Mutational analysis of a minibinder against a DUF61 family protein

The target, a DUF61 family protein from Holophagaceae, presented a mostly helical site in which arginine and lysine side chains surrounded a small nonpolar patch. A binder had to cover that patch while accommodating the positive charge around it.

Target sequence: MESHKRPPVGPEEAFGRAFILPAKRARFIQFLANPRRRQEVLDRLGHGLPVIPELAREVPGPQDFPLELEKLLRGLGAGDGCHVIAYCLKADGKALPLREALNLVCMSEHGAILCCVPGRLAYYKPESPAPGILLELRPVT

Starting binder, 77 residues: MSEGGFPFSEELQQMLVFFVRDAVERAREAGERRVDLERLEREWRAAFEDELEEMSEEEREAMLREVRRLAEEFEAQ

Backbone model:
Amino acid sequence: MESHKRPPVGPEEAFGRAFILPAKRARFIQFLANPRRRQEVLDRLGHGLPVIPELAREVPGPQDFPLELEKLLRGLGAGDGCHVIAYCLKADGKALPLREALNLVCMSEHGAILCCVPGRLAYYKPESPAPGILLELRPVT
Amino acid sequence: MSEGGFPFSEELQQMLVFFVRDAVERAREAGERRVDLERLEREWRAAFEDELEEMSEEEREAMLREVRRLAEEFEAQ
């Protein structure tokens, strides 16, 4: 049973509420929403993300290729678009087609998050050589 | 922002409000009628470690009082 309010939270707040540890959540969400503080979050994005570990799993090397990753995400419910959070990419803060976003993210050296299904499914790519992280909040009743 | 006094800066206040509301909501989801104050204080110290390190003891106590006040307010909702 959903108790969420009618006015929608944006995809970045939904991501933070779903996947960021409670102790880090307020700073993450509010700094991203503030144009003057957003860069502080982006600057550290490649170095790690304080996620809830029970919701995170590493994507093995063969599956982190853009085409294979797209298949994985679509199999988990991703649609044709996703919201991008990324250091030094023109796409930061924008919705892109999933394939295009994956191509950009897989080539990124500084870290990125793809919010595929707001508050439920995301992909975090840290700075290489660290593996990408799949973030999934499965509905449980 | 603020010159080291009361009240805390607007940015810090907004983070504190979000933090406490989130903690109360998590306690309710866990079936607790009231948030465990020891756990709340422990989480608060972790969440605001950098800010607390730069505060006087009086400022830390004032911030903790505000944490508790907010918890009571949100529990009443």

In the starting design, binder helix 1 placed Met15 against target Arg27, Gln30 and Phe31, and Phe18 against target Arg17, Arg25, Ala26 and Ile29. Binder Glu11, Asp22 and Glu51 formed salt bridges with target Arg37, Arg25 and Arg27, respectively. All structures and binding effects were computed, not measured. Each trial introduced mutations into the best binder so far, the incumbent, which was retained unless outperformed.

Trial 1. Mutating glutamine 14 to methionine, phenylalanine 18 to tryptophan and glutamate 51 to aspartate was predicted to be severely damaging. No reliable binding pose emerged. The larger indole may have crowded target Ala26 and Ile29, and the shorter aspartate may have fallen short of target Arg27, but these effects were not separated.

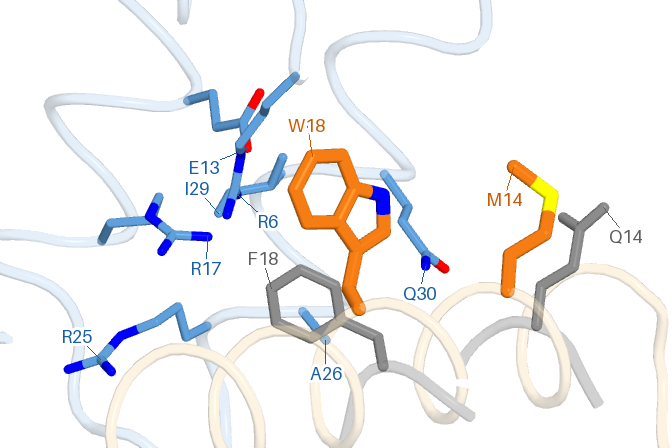
Phenylalanine 18 to tryptophan and glutamine 14 to methionine near target Ala26, Ile29 and Gln30, with old side chains gray, new ones orange and target residues blue. These views use one predicted model apiece and draw its polar contacts as dashes; a bond that most other predictions lack is treated as absent in the text.

Trial 2. With glycine 4 to phenylalanine and phenylalanine 18 to leucine, predicted affinity increased, and the variant became the incumbent. Leu18 kept target Ala26 and Ile29 and exchanged the arginine contacts for Gln30. Binder Gln14 gained packing and a hydrogen bond with target Gln30, and binder Arg21 met target Arg6. Loop residue 4 made no stable contact, although an indirect contribution remained possible.

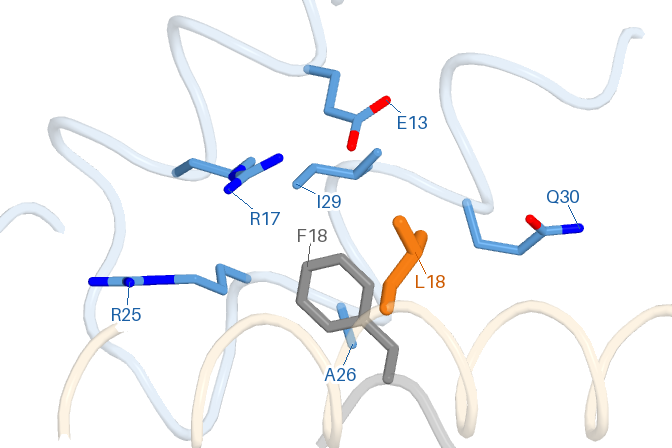
Phenylalanine 18 to leucine beside target Arg25, Ala26, Ile29 and Gln30.

Trial 3. Leucine 18 to methionine, phenylalanine 19 to histidine and aspartate 22 to glutamate were together expected to reduce affinity sharply. The complex could not be modelled reliably. Glutamate preserved the charge, but its extra length may have disturbed the pairing with target Arg25. Binder Phe19 had only grazed target Ala26.

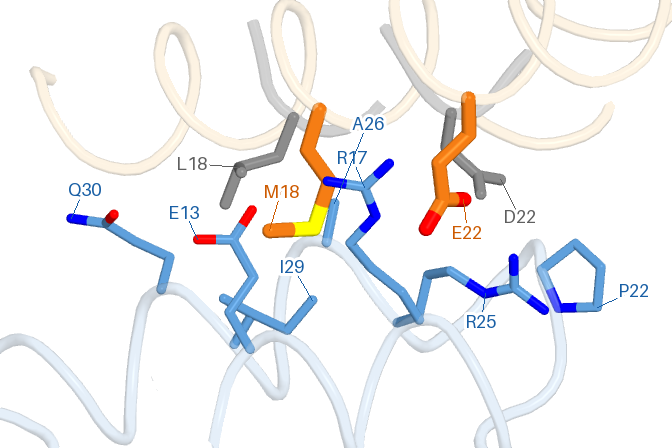
Leucine 18 to methionine and aspartate 22 to glutamate, overlaid on the incumbent's pose near target Arg25, Ala26 and Ile29.

Trial 4. Combining glutamate 25 to leucine with alanine 47 to isoleucine caused a large decrease in predicted affinity. The binder's placement became uncertain. Leucine could not maintain the salt bridges from binder Glu25 to target Arg6 and Arg17, and branched isoleucine was possibly too bulky where helix 2 met target Ala23.

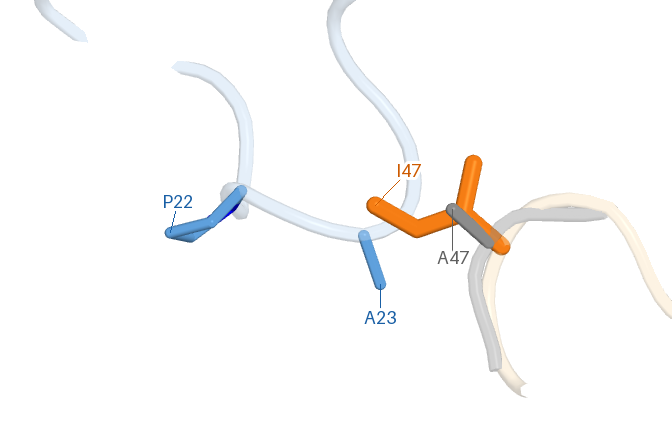
Alanine 47 to isoleucine, overlaid on the incumbent's pose near target Pro22 and Ala23.

Trial 5. Leucine 18 to phenylalanine, paired with arginine 21 to leucine, was predicted to be damaging. The ring lay against target Arg25, Ala26 and Ile29, but binder Gln14 lost its hold on target Gln30. Leu21 removed a like-charge encounter with target Arg6, along with the packing there. Any electrostatic relief apparently failed to offset the losses.

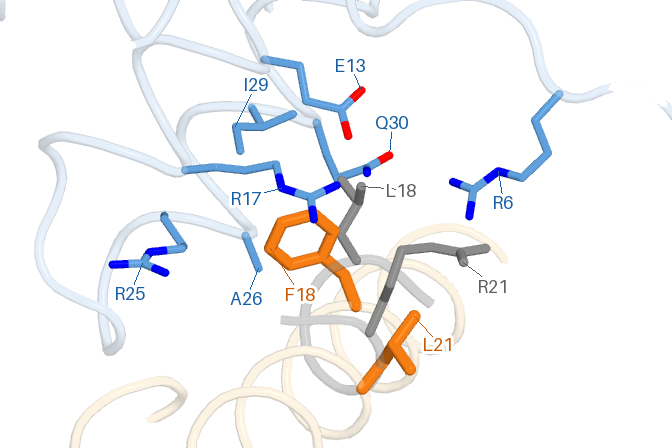
Leucine 18 to phenylalanine and arginine 21 to leucine near target Arg6, Arg25, Ala26 and Ile29.

Trial 6. Predicted affinity fell steeply with phenylalanine 19 to aspartate and arginine 21 to lysine. No dependable pose was found. The earlier contacts explained little, since Phe19 scarcely reached the target and lysine kept the charge near target Arg6. Replacing an aromatic ring with a carboxylate may have disturbed the binder's own packing.

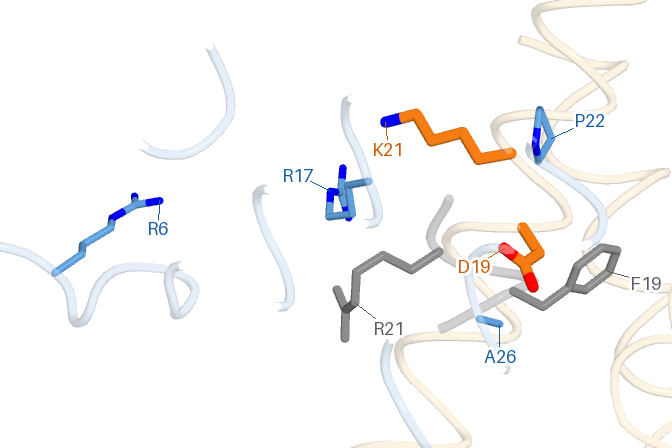
Phenylalanine 19 to aspartate and arginine 21 to lysine near target Arg6 and Ala26.

Trial 7. Glutamate 11 to serine, aspartate 22 to glutamine and glutamate 51 to leucine were jointly predicted to be highly damaging. They removed the carboxylates paired with target Arg37, Arg25 and Arg27, and the pose became indeterminate. This suggested that charge complementarity mattered, without ranking the individual salt bridges.

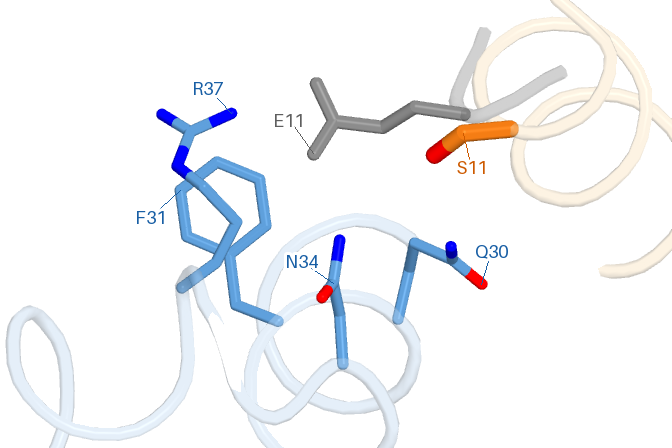
Glutamate 11 to serine, overlaid on the incumbent's pose near target Asn34 and Arg37.

Trial 8. A variant carrying glutamate 11 to methionine and alanine 47 to threonine was expected to lose much of its affinity. It had no well-defined pose. Methionine offered length but no charge for target Arg37, while threonine, like isoleucine earlier, added a branched side chain beside target Ala23.

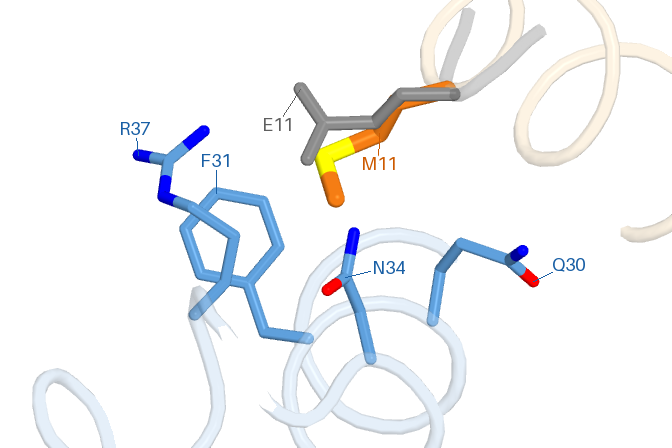
Glutamate 11 to methionine near target Phe31, Asn34 and Arg37.

Trial 9. Glutamine 14 to methionine with aspartate 22 to proline greatly decreased predicted affinity. The model gave no trustworthy complex. Methionine lacked the amide that had hydrogen-bonded to target Gln30. Proline, which cannot donate a backbone hydrogen bond, probably distorted helix 1 as well as removing the partner of target Arg25.

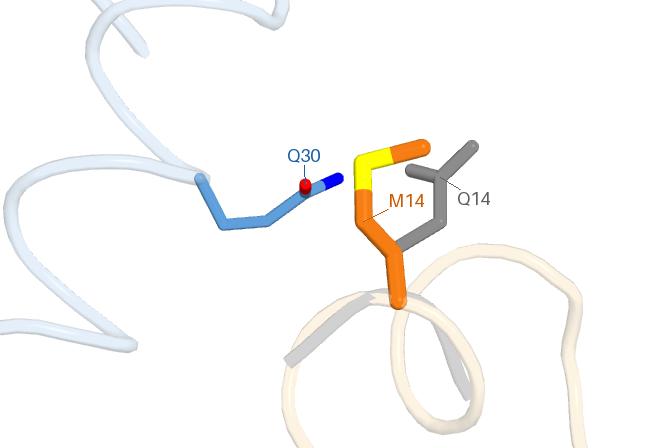
Glutamine 14 to methionine, overlaid on the incumbent's pose beside target Gln30.

Trial 10. The combination of glutamine 14 to arginine, leucine 18 to glutamate and arginine 21 to phenylalanine was predicted to be very damaging. Again the binder could not be placed reliably. Glu18 would have brought a charge against nonpolar target Ala26 and Ile29, a likely cost even at a basic site.

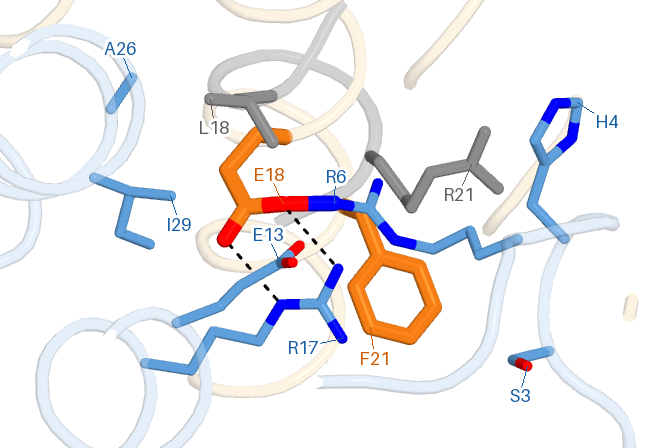
Leucine 18 to glutamate and arginine 21 to phenylalanine near target Arg6, Ala26 and Ile29.

Trial 11. Glutamine 14 to alanine and glutamate 38 to aspartate were together predicted to be advantageous, and both were carried forward. Ala14 still touched target Gln30 without the hydrogen bond, binder Glu25 lost its salt bridge to target Arg6, and residue 38 remained off the interface. The contacts did not explain the gain, although alanine may have stabilized helix 1.

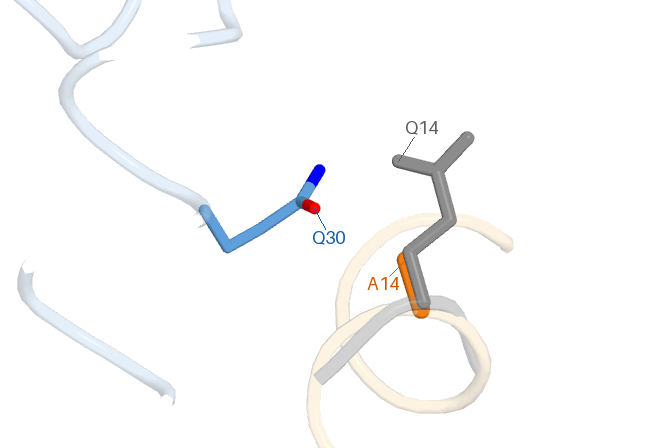
Glutamine 14 to alanine beside target Gln30.

Trial 12. Methionine 15 to phenylalanine, arginine 21 to lysine and glutamate 51 to aspartate were expected to reduce affinity markedly. No credible pose remained. Flexible Met15 had fitted against target Ala26, Arg27 and Gln30, where a rigid ring may have clashed. The other mutations had each appeared in an earlier unfavorable variant, so the cause was unresolved.

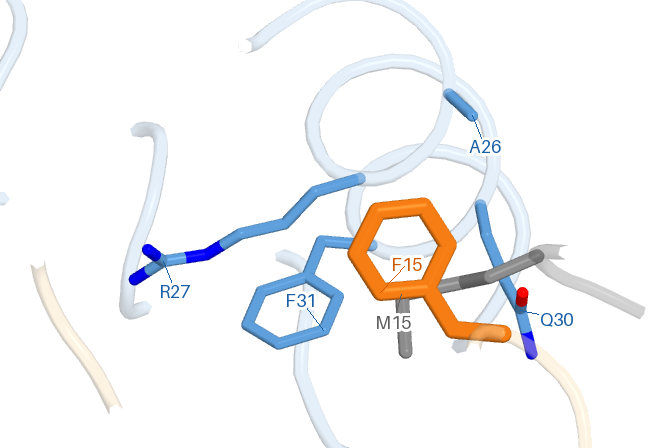
Methionine 15 to phenylalanine near target Ala26, Arg27, Gln30 and Phe31.

Trial 13. After methionine 15 to tyrosine and leucine 18 to isoleucine, predicted affinity dropped sharply. The complex was poorly defined. Both residues had contacted target Ala26 and Gln30, and another aromatic ring at 15, or branching closer to the backbone at 18, could have spoiled that fit.

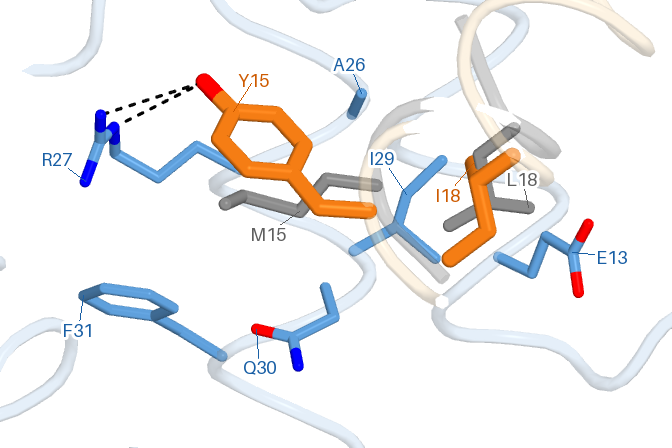
Methionine 15 to tyrosine and leucine 18 to isoleucine near target Ala26, Ile29 and Gln30.

Trial 14. Alanine 46 to glutamate with alanine 47 to glycine was expected to enhance affinity, producing a new incumbent. Residue 46, previously without stable contact, now rested on target Ala23 and formed a backbone hydrogen bond with target Lys24. Gly47 exchanged packing on target Ala23 for a backbone hydrogen bond with target Arg27. Binder Ala14 and Leu18 lost contact with target Gln30. Removing the methyl group may have let helix 2 approach more closely, with the added acid suiting the basic surroundings.

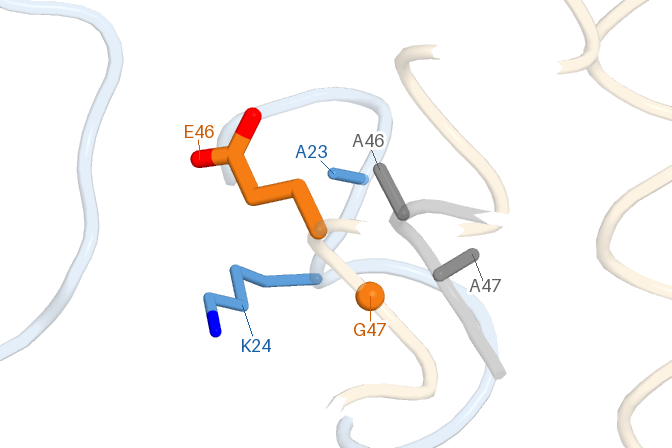
Alanine 47 to glycine and alanine 46 to glutamate beside target Ala23 and Lys24.

Trial 15. Arginine 26 to valine and glutamate 43 to isoleucine decreased predicted affinity. Val26 removed a like charge near target Arg25 but gave up packing on target Pro22. Ile43 packed against target Pro22 and Ala23, which glutamate had only brushed, while binder Glu46 lost its hydrogen bond to target Lys24. The new nonpolar contact apparently did not compensate.

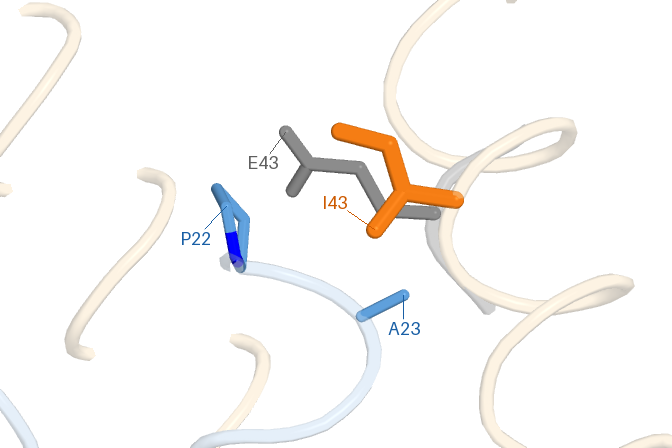
Glutamate 43 to isoleucine beside target Pro22 and Ala23.

Trial 16. Leucine 18 to phenylalanine, arginine 39 to leucine and arginine 68 to leucine were collectively predicted to be advantageous, and this variant replaced the incumbent. Phe18 added target Arg17 and Arg25 to the Ala26 and Ile29 contacts, and binder Asp22 gained a salt bridge to target Arg17. Residues 39 and 68 made no stable contact, but lowering the binder's positive charge may have helped. Given trial 5, any benefit of Phe18 seemed to depend on context.

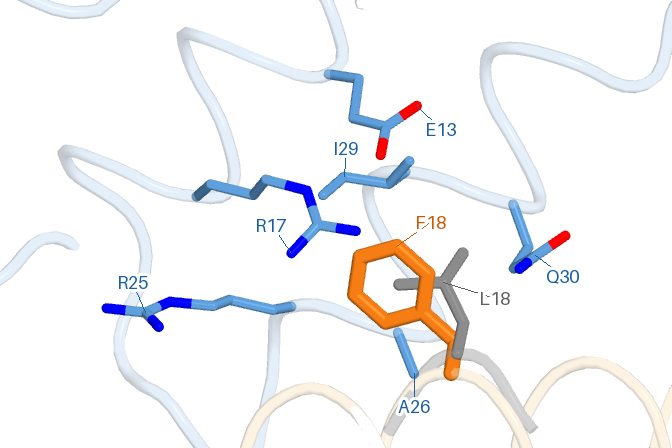
Leucine 18 to phenylalanine beside target Arg17, Arg25, Ala26 and Ile29.

Trial 17. Glutamate 11 to histidine with phenylalanine 18 to arginine was expected to reduce affinity drastically. No reliable pose was obtained. Histidine removed the acid paired with target Arg37, and Arg18 probably faced repulsion from target Arg17 and Arg25.

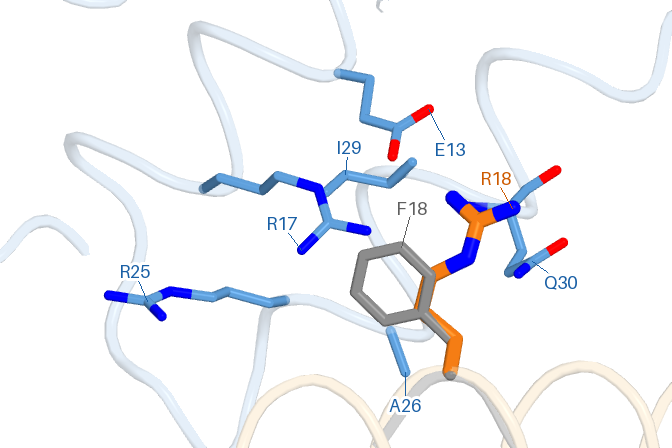
Phenylalanine 18 to arginine, overlaid on the incumbent's pose near target Arg17, Arg25 and Ile29.

Trial 18. Phenylalanine 18 to histidine and glutamate 43 to aspartate produced a large decrease in predicted affinity. The smaller, polar His18 retained only target Ala26, while Asp43 preserved contact with target Ala23. Binder Asp22 gained packing on target Arg25 but lost its bridge to Arg17. Binder Met15 lost target Phe31, and binder Glu46 lost its bond to target Lys24. Poorer coverage of the nonpolar patch may have loosened the wider interface.

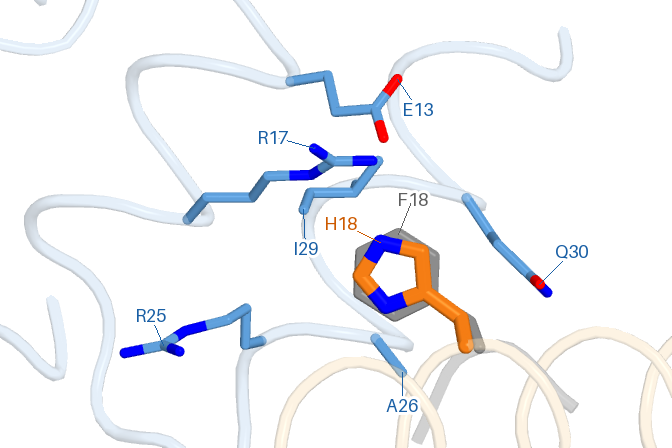
Phenylalanine 18 to histidine near target Arg17, Arg25, Ala26 and Ile29.

Trial 19. Methionine 15 to tyrosine with phenylalanine 18 to glutamine was predicted to be strongly damaging. The binding mode could not be resolved. Both central hydrophobic residues gained polar groups, which probably suited target Ala26, Ile29 and Phe31 poorly.

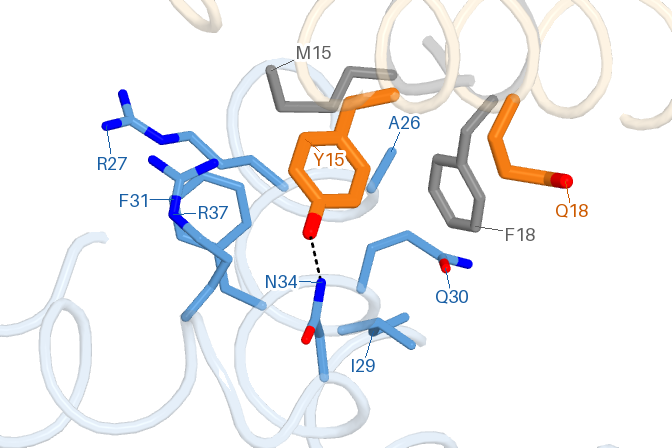
Methionine 15 to tyrosine and phenylalanine 18 to glutamine near target Ala26, Ile29 and Phe31.

The best design came from trial 16, with a confidently modelled interface and much higher predicted affinity than the start. It carried Phe4, Ala14, Asp38, Leu39, Glu46, Gly47 and Leu68, with position 18 restored to phenylalanine.

Final binder: MSEFGFPFSEELQAMLVFFVRDAVERAREAGERRVDLDLLEREWREGFEDELEEMSEEEREAMLREVLRLAEEFEAQ

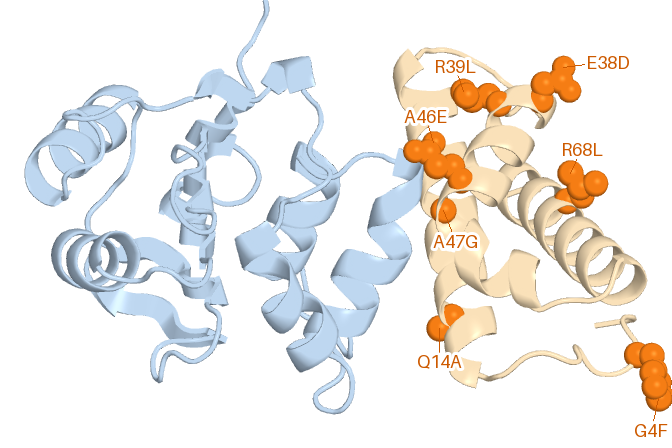
The final complex, with the target pale blue, the binder pale orange and side chains differing from the start shown as orange spheres.

Because mutations were always combined, individual preferences remained inferences. The predictions favored a hydrophobic center on binder helix 1: flexible Met15 against target Ala26, Arg27, Gln30 and Phe31, and phenylalanine or leucine at 18 over target Ala26 and Ile29. Around it they favored acids, with binder Glu11 facing target Arg37, Asp22 facing Arg17 and Arg25, Glu25 facing Arg17, and Glu51 facing Arg27. On helix 2, they favored Glu46 with a minimal residue at 47, allowing backbone hydrogen bonds with target Lys24 and Arg27. They disfavored variants with aromatic rings at 15, polar or charged residues at 18, branched side chains at 47, or replacements for the salt-bridging acids.